Binder design against an archaeal Roadblock/LAMTOR2 domain protein

The target was a Roadblock/LAMTOR2 domain-containing protein from Archaea.

Target sequence: MIERTAEVSQKAVERINKLLKEENYPGNIDILLIDRFGNLVAQRIRYSDIEEAMESTFTLIASCNTISKTFAQGDATECIIRGEKGYIIAVEVEPTILVAAGIPDRQLGIMLQRLRSTAKKIKKIIEEDAMEKVTV

Starting minibinder sequence: SSEGMSSDEKVQAILDIFYARLDEFKFYQPDPETGEYDLNSYEDDDLVQFIADLANVHDYTLTEAEQREVVAILKQ

Co-folded model of the target and the binder:
Amino acid sequence: MIERTAEVSQKAVERINKLLKEENYPGNIDILLIDRFGNLVAQRIRYSDIEEAMESTFTLIASCNTISKTFAQGDATECIIRGEKGYIIAVEVEPTILVAAGIPDRQLGIMLQRLRSTAKKIKKIIEEDAMEKVTV
Amino acid sequence: SSEGMSSDEKVQAILDIFYARLDEFKFYQPDPETGEYDLNSYEDDDLVQFIADLANVHDYTLTEAEQREVVAILKQ
């Protein structure tokens, strides 16, 4: 098991966690950000099994990419799951995946746009971090 | 690019984007049986956040006043 964020520095992790707090998602929304290996980058999850959530998210994205390519739609960029109690949205933020769960039906469109916006901000943080590693 | 744009130009650009993507936004409606996309059923603050996020996705930065102006126009 890899428990470190080798592709995202500790400083970038701190910036991302600060960003997620500032985004102030509704309290009923669980947030998870994992890297391409399934390691935790950031989370605000209200239940106790974070490792199961991380593993499930990693498996989901791999399957979504396979299905999307099989039907000639290219790489998967977003995945929306409608559960019995609400929606889950996963958005690719290369090399990471941002997940929000517990989304009420009425909030689906609002939250989708919200996650796209947050993902764009996270991508900028990760890109700045990568540039600092190369140039410094 | 929002660089050098007036407030009115930014508001109009976001309105144009919203209407260009309206079919996508209607797809995510809570009640597809009625076929109505009723923005008035949402609180203004929720729509203001939605507009701020939409703008950021498209590389625009709106002030809160500009965000609220967009929402007010959409709710007319």

All structures and binding effects here are computed estimates that would need confirmation by experiment.

Round 1 tested Y28->F in the binder, which lowered predicted affinity sharply. Y28, in helix 1, had packed against the target's I80, L108, G109 and L112, a nonpolar patch well suited to an aromatic ring. Phenylalanine lacks only the hydroxyl, yet the variant could not be placed reliably on the target. The original contacts did not explain this sensitivity.

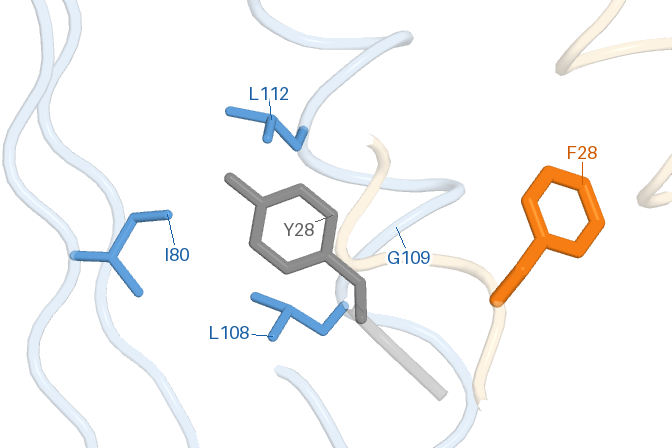
Y28->F overlaid on the parent pose near target I80, L108, G109 and L112, with the old side chain gray, the new one orange and target residues blue. Throughout, dashed lines are the polar contacts of just the one model drawn; the discussion ignores those that don't recur across predictions.

Round 2 concerned N56->D in helix 2, and modelled binding worsened. Both residues hydrogen bonded to target S117 and, through their own backbone, to K120, but only asparagine also bonded to the backbone of S117. Its amide can donate a hydrogen bond whereas a carboxylate cannot, which may explain the loss. The binder's D53 also lost its bond to S117, and Y28 slipped off I80 and L108.

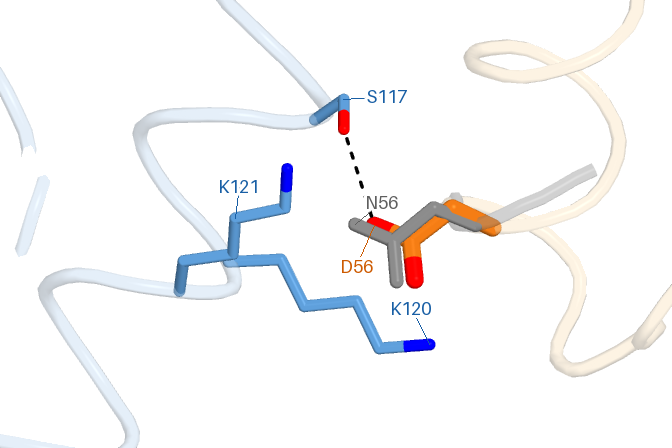
N56->D beside target S117, K120 and K121.

Following R21->N + Y28->L + D46->N in round 3, the binder was predicted to bind far more weakly. Its R21 had sat near the like-charged target R116, its D46 had grazed Q107 and I110, and Y28 had covered the nonpolar patch. No dependable complex emerged. Losing the ring was a plausible cause, but the substitutions were not separated.

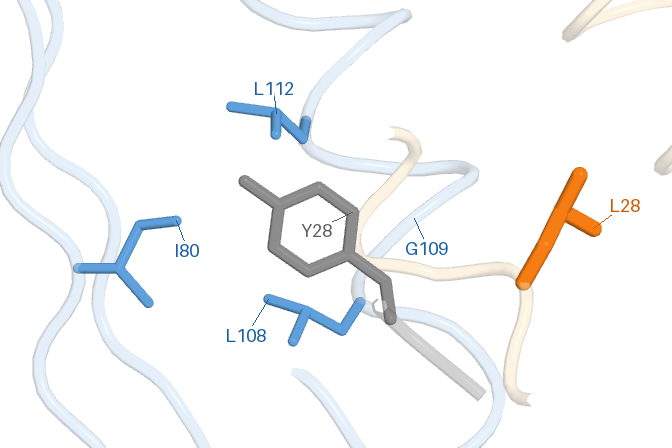
Y28->L overlaid on the parent pose near target I80, L108, G109 and L112.

In round 4, E24->Q greatly lowered computed affinity. E24, in helix 1, had formed a salt bridge with target R116, and the variant had no trustworthy binding position. Glutamine keeps roughly the shape of glutamate without its charge, so the charge probably mattered, especially with the binder's positive R21 also close to R116.

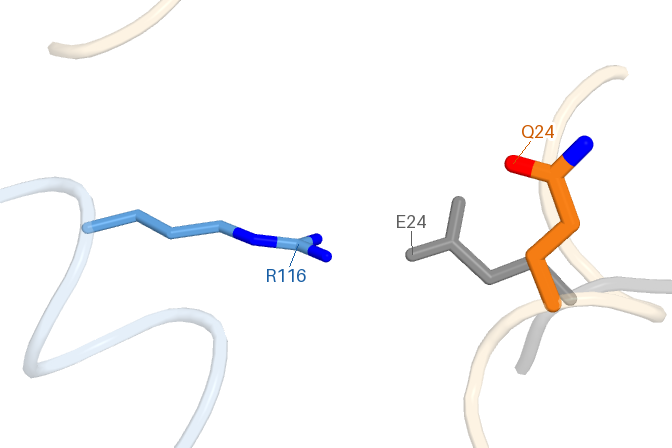
E24->Q overlaid on the parent pose beside target R116.

With Q29->M in round 5, predicted binding improved. The glutamine, at the end of helix 1, had made no lasting contact, whereas methionine packed against target G109. Neighboring Y28 also gained a backbone-to-backbone hydrogen bond with G109. Glycine leaves its backbone accessible, and a flexible nonpolar side chain may have helped the binder settle against it. This variant became the parent sequence.

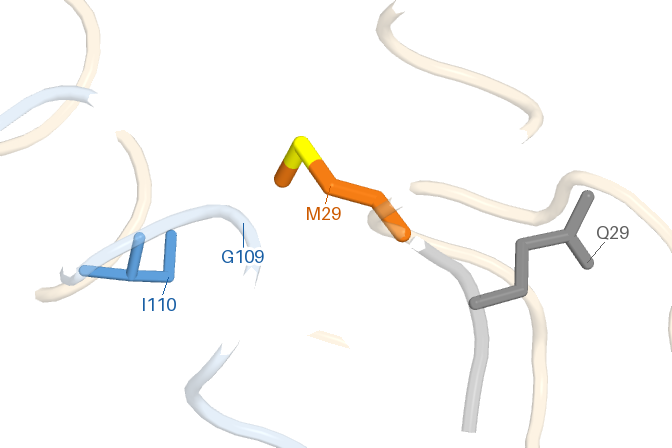
Q29->M beside target G109 and I110.

After Y42->E in round 6, the binder was expected to bind much more weakly. Y42, in the loop between helices 1 and 2, had packed on target I110 and hydrogen bonded to the backbone of R106. Glutamate lost that bond and only brushed I110. M29 picked up packing on I110, but apparently could not make up for the tyrosine.

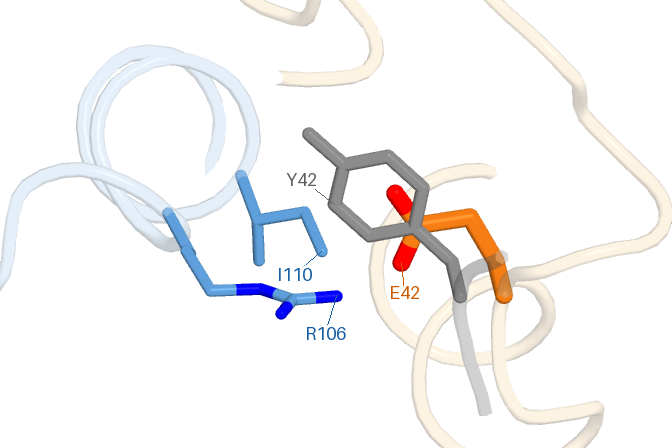
Y42->E beside target R106 and I110.

Round 7 tested L54->I, which left predicted affinity about unchanged. Both side chains packed against target Q113 from helix 2, suggesting that either shape supplied enough nonpolar bulk. The binder's R21 gained a hydrogen bond to Q113 and its F25 gained packing there, without a clear benefit. The parent sequence kept leucine.

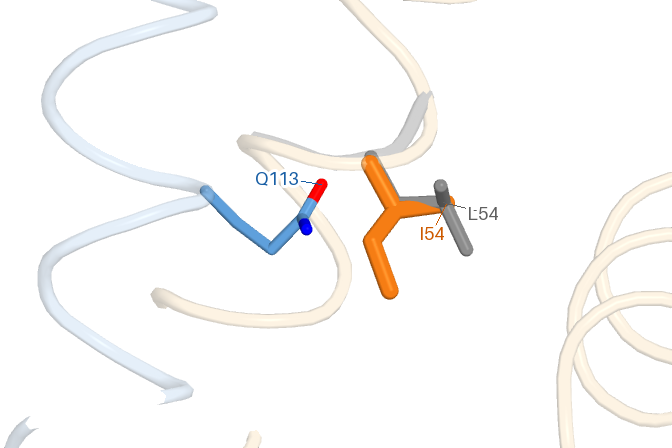
L54->I beside target Q113.

The substitution in round 8 was D53->H, and modelled binding worsened greatly. D53, in helix 2, had packed against target Q113, R114 and S117 and hydrogen bonded to S117, although it lay near the target's like-charged E23. Histidine kept the packing on Q113 and R114 but lost S117. The binder's Q49, L54 and N56 lost contacts too, suggesting that the ring disturbed how the helix sat. Gains elsewhere, including a salt bridge from binder D31 to target R106, did not compensate.

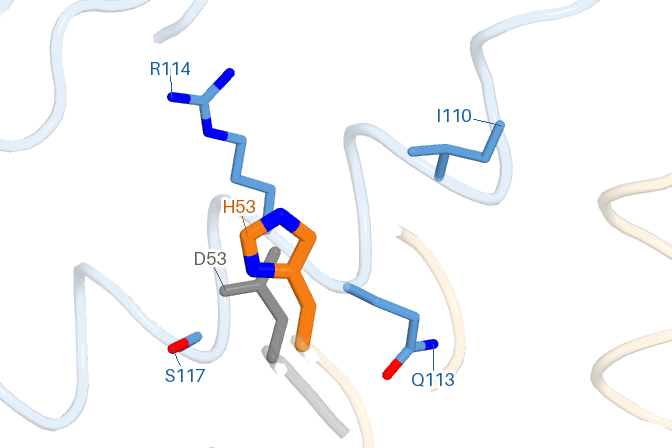
D53->H among target I110, Q113, R114 and S117.

Following Y42->V in round 9, predicted binding was weaker. Like glutamate, valine made only glancing contact with target I110 and no bond to the R106 backbone, although the binder's D46 now packed on I110. The penalty was smaller, perhaps because valine brought no charge to a nonpolar surface. Both results suggested a need for tyrosine's reach and hydroxyl.

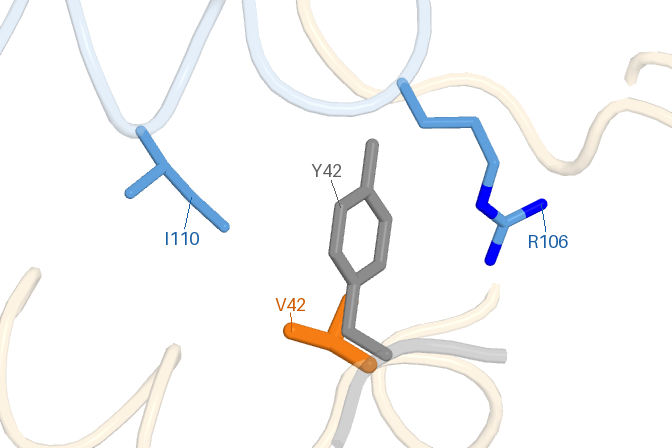
Y42->V beside target R106 and I110.

In round 10, D53->Q sharply lowered predicted affinity. The complex became too uncertain to show what replaced the aspartate's contacts with target Q113, R114 and S117. Glutamine can hydrogen bond but is longer and neutral, so polarity alone seemed insufficient. A short acid probably suited this spot beside R114, with which D53 had formed a salt bridge in the starting design.

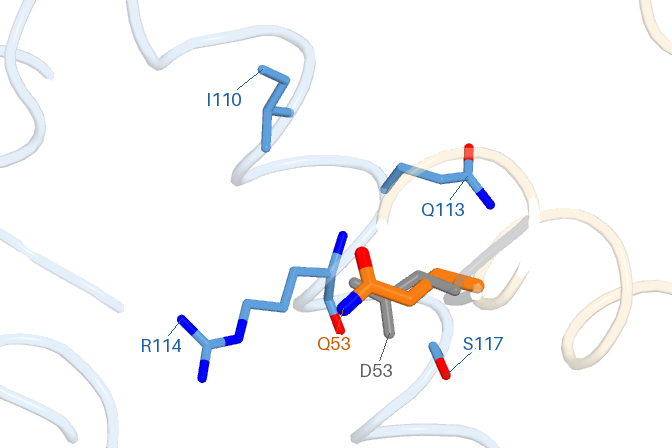
D53->Q among target I110, Q113, R114 and S117.

Round 11 concerned F50->T, and computed binding became far worse. From helix 2, F50 had packed against target I110 and Q113, and the variant found no convincing fit. Threonine is small, partly polar and less favorable in helices, so it could have both uncovered I110 and unsettled the binder's helix.

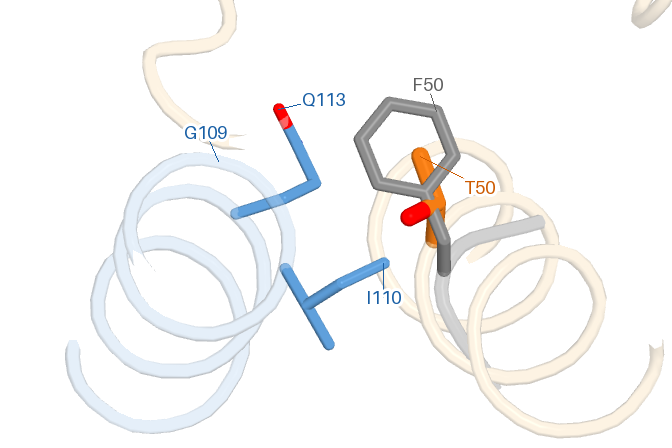
F50->T overlaid on the parent pose near target G109, I110 and Q113.

After R21->L + P32->Y + D53->R in round 12, the binder was predicted to bind much more weakly. Its R21 had been near target R116, its loop residue P32 had packed on R106, and D53 had engaged Q113, R114 and S117. The variant had no reliable placement. A long positive side chain beside R114 was a likely liability, consistent with the other replacements of D53, but its share could not be isolated.

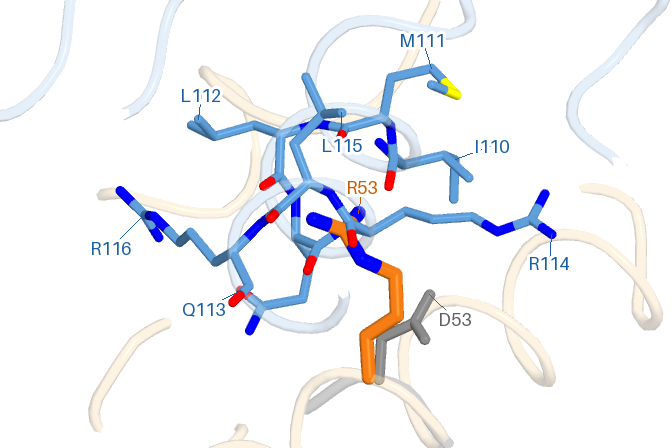
D53->R overlaid on the parent pose along the target stretch from I110 to R116.

Round 13 tested P32->E, which kept predicted affinity about the same. Proline's packing on target R106 disappeared, and glutamate formed no stable contact despite its complementary charge. That packing therefore seemed dispensable, but with no gain the parent sequence retained proline.

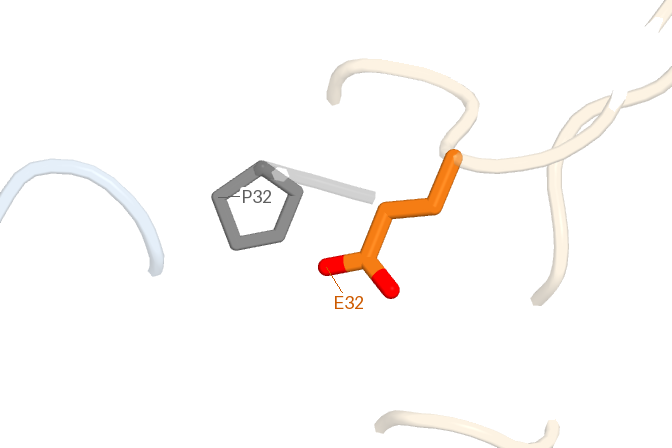
P32->E with the parent binder overlaid on the new pose and no target residue close enough to draw.

With M29->Q + D46->N + L54->V in round 14, modelled binding worsened greatly. Position 29 lost its packing on target G109, and position 46, in helix 2, lost a hydrogen bond to Q107, while V54 still packed on Q113. Y28 also lost its contact with I80 and its backbone bond to G109. Undoing the gain of round 5 probably contributed, though the other substitutions may have added to the loss.

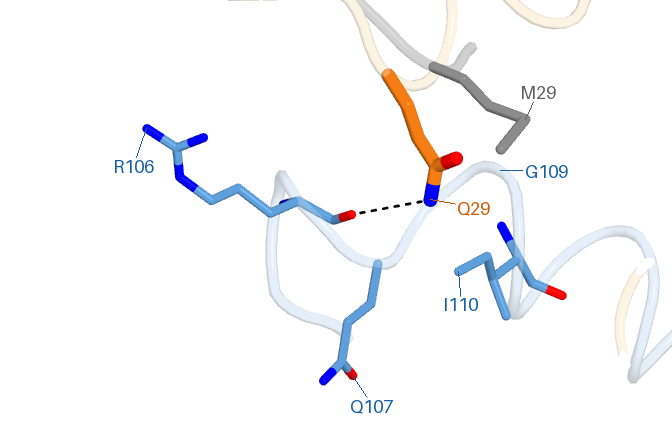
M29->Q near target R106, Q107, G109 and I110.

Following P30->K in round 15, the binder was expected to bind more strongly. Neither the proline in the parent sequence nor the new lysine held a steady target contact, but nearby P32 gained packing on target D105. Removing a rigid proline may have let the loop sit differently, making the benefit indirect. The substitution joined M29 in the parent sequence.

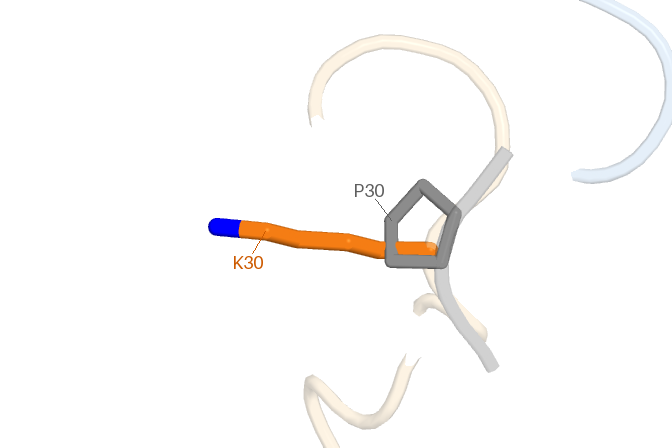
P30->K, with no target residue close enough to draw.

In round 16, E24->Q + M29->S + P32->A lowered predicted affinity by a large margin. The salt bridge to target R116, the light contact with G109 and I110, and the packing on D105 and R106 were all lost, respectively. The binder appeared to shift, with K26 meeting L108 and G109 while Y28 left I80 and L108 for D105. E24->Q had been very costly alone and was the leading suspect.

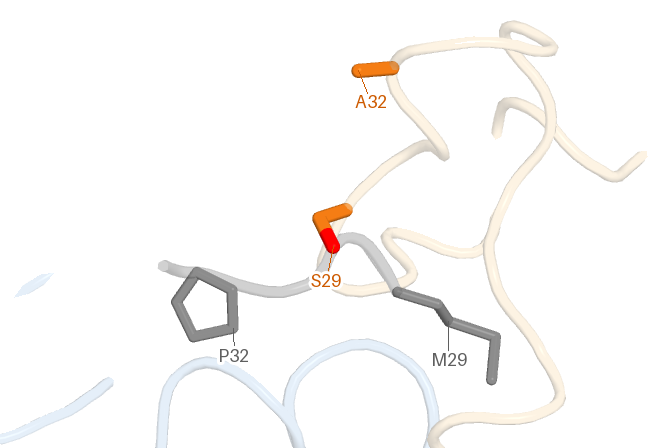
P32->A and M29->S with the parent binder overlaid on the new pose and no target residue close enough to draw.

Round 17 combined D8->E + Y37->F + A52->G, and computed binding improved. These positions, in helix 1, the loop and helix 2 respectively, had no persistent target contact before or after. The contacts thus offered no explanation, and no single substitution could be credited. All three were carried into the parent sequence.

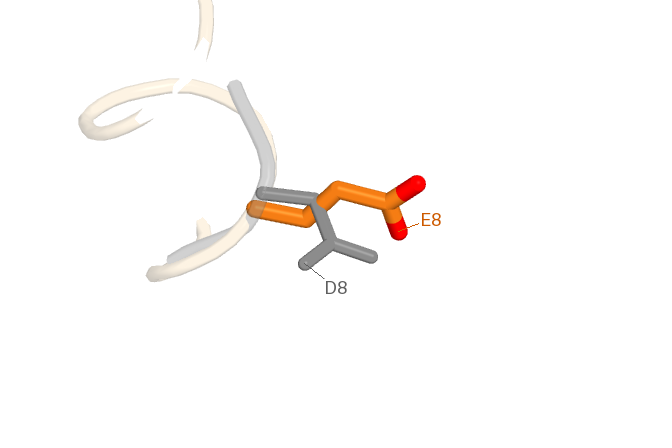
D8->E, with no target residue close enough to draw.

After H58->Y in round 18, the binder was predicted to bind about as strongly as before. Histidine, at the end of helix 2, had only skimmed target K120, and tyrosine made no lasting contact. The position seemed peripheral, and histidine was kept.

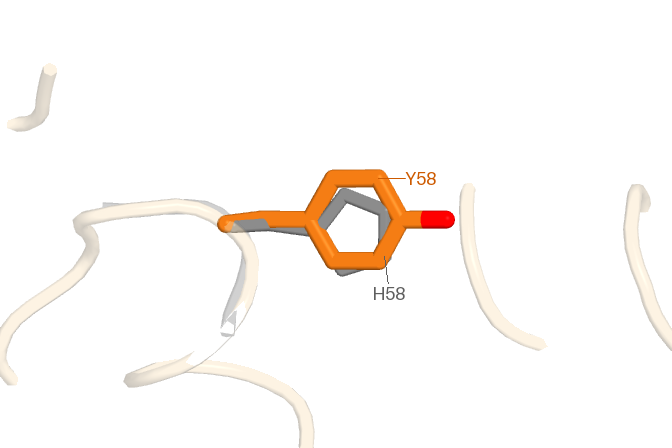
H58->Y, with no target residue close enough to draw.

The best design came from round 17 and carried D8->E + Q29->M + P30->K + Y37->F + A52->G. It was predicted to bind far better than the starting design, with a confidently modelled interface.

Final minibinder sequence: SSEGMSSEEKVQAILDIFYARLDEFKFYMKDPETGEFDLNSYEDDDLVQFIGDLANVHDYTLTEAEQREVVAILKQ

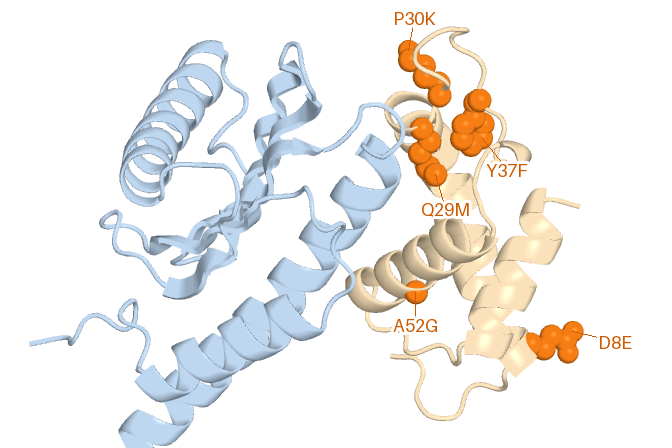
The final complex, with the target pale blue, the binder pale orange and side chains that differ from the start as orange spheres.

For this target, the predictions favored a binder that covered the nonpolar surface around I80 and L108 to L112 with large rings. Binder Y28 lay on I80, L108 and L112 and bonded backbone to backbone with G109, while Y42 and F50 covered I110. Smaller side chains at 42 and 50 were disfavored, and even phenylalanine was a poor substitute at 28.

Along the polar part of the same target helix, the predictions favored acids at binder positions 24 and 53, paired with R116 and R114, and an asparagine at 56 to hydrogen bond with S117. Leucine or isoleucine served at 54 against Q113. The binder's Q49, V57, D31 and D59 added contacts, the last two as salt bridges to R106 and K120, but were never varied. The changes to avoid were neutralizing E24, replacing D53 with a larger neutral or positive residue, and turning N56 into an acid. Predicted gains came from the margins and beyond, with methionine at 29, lysine at 30 and a group of substitutions without target contacts, all leaving the central side chains in place.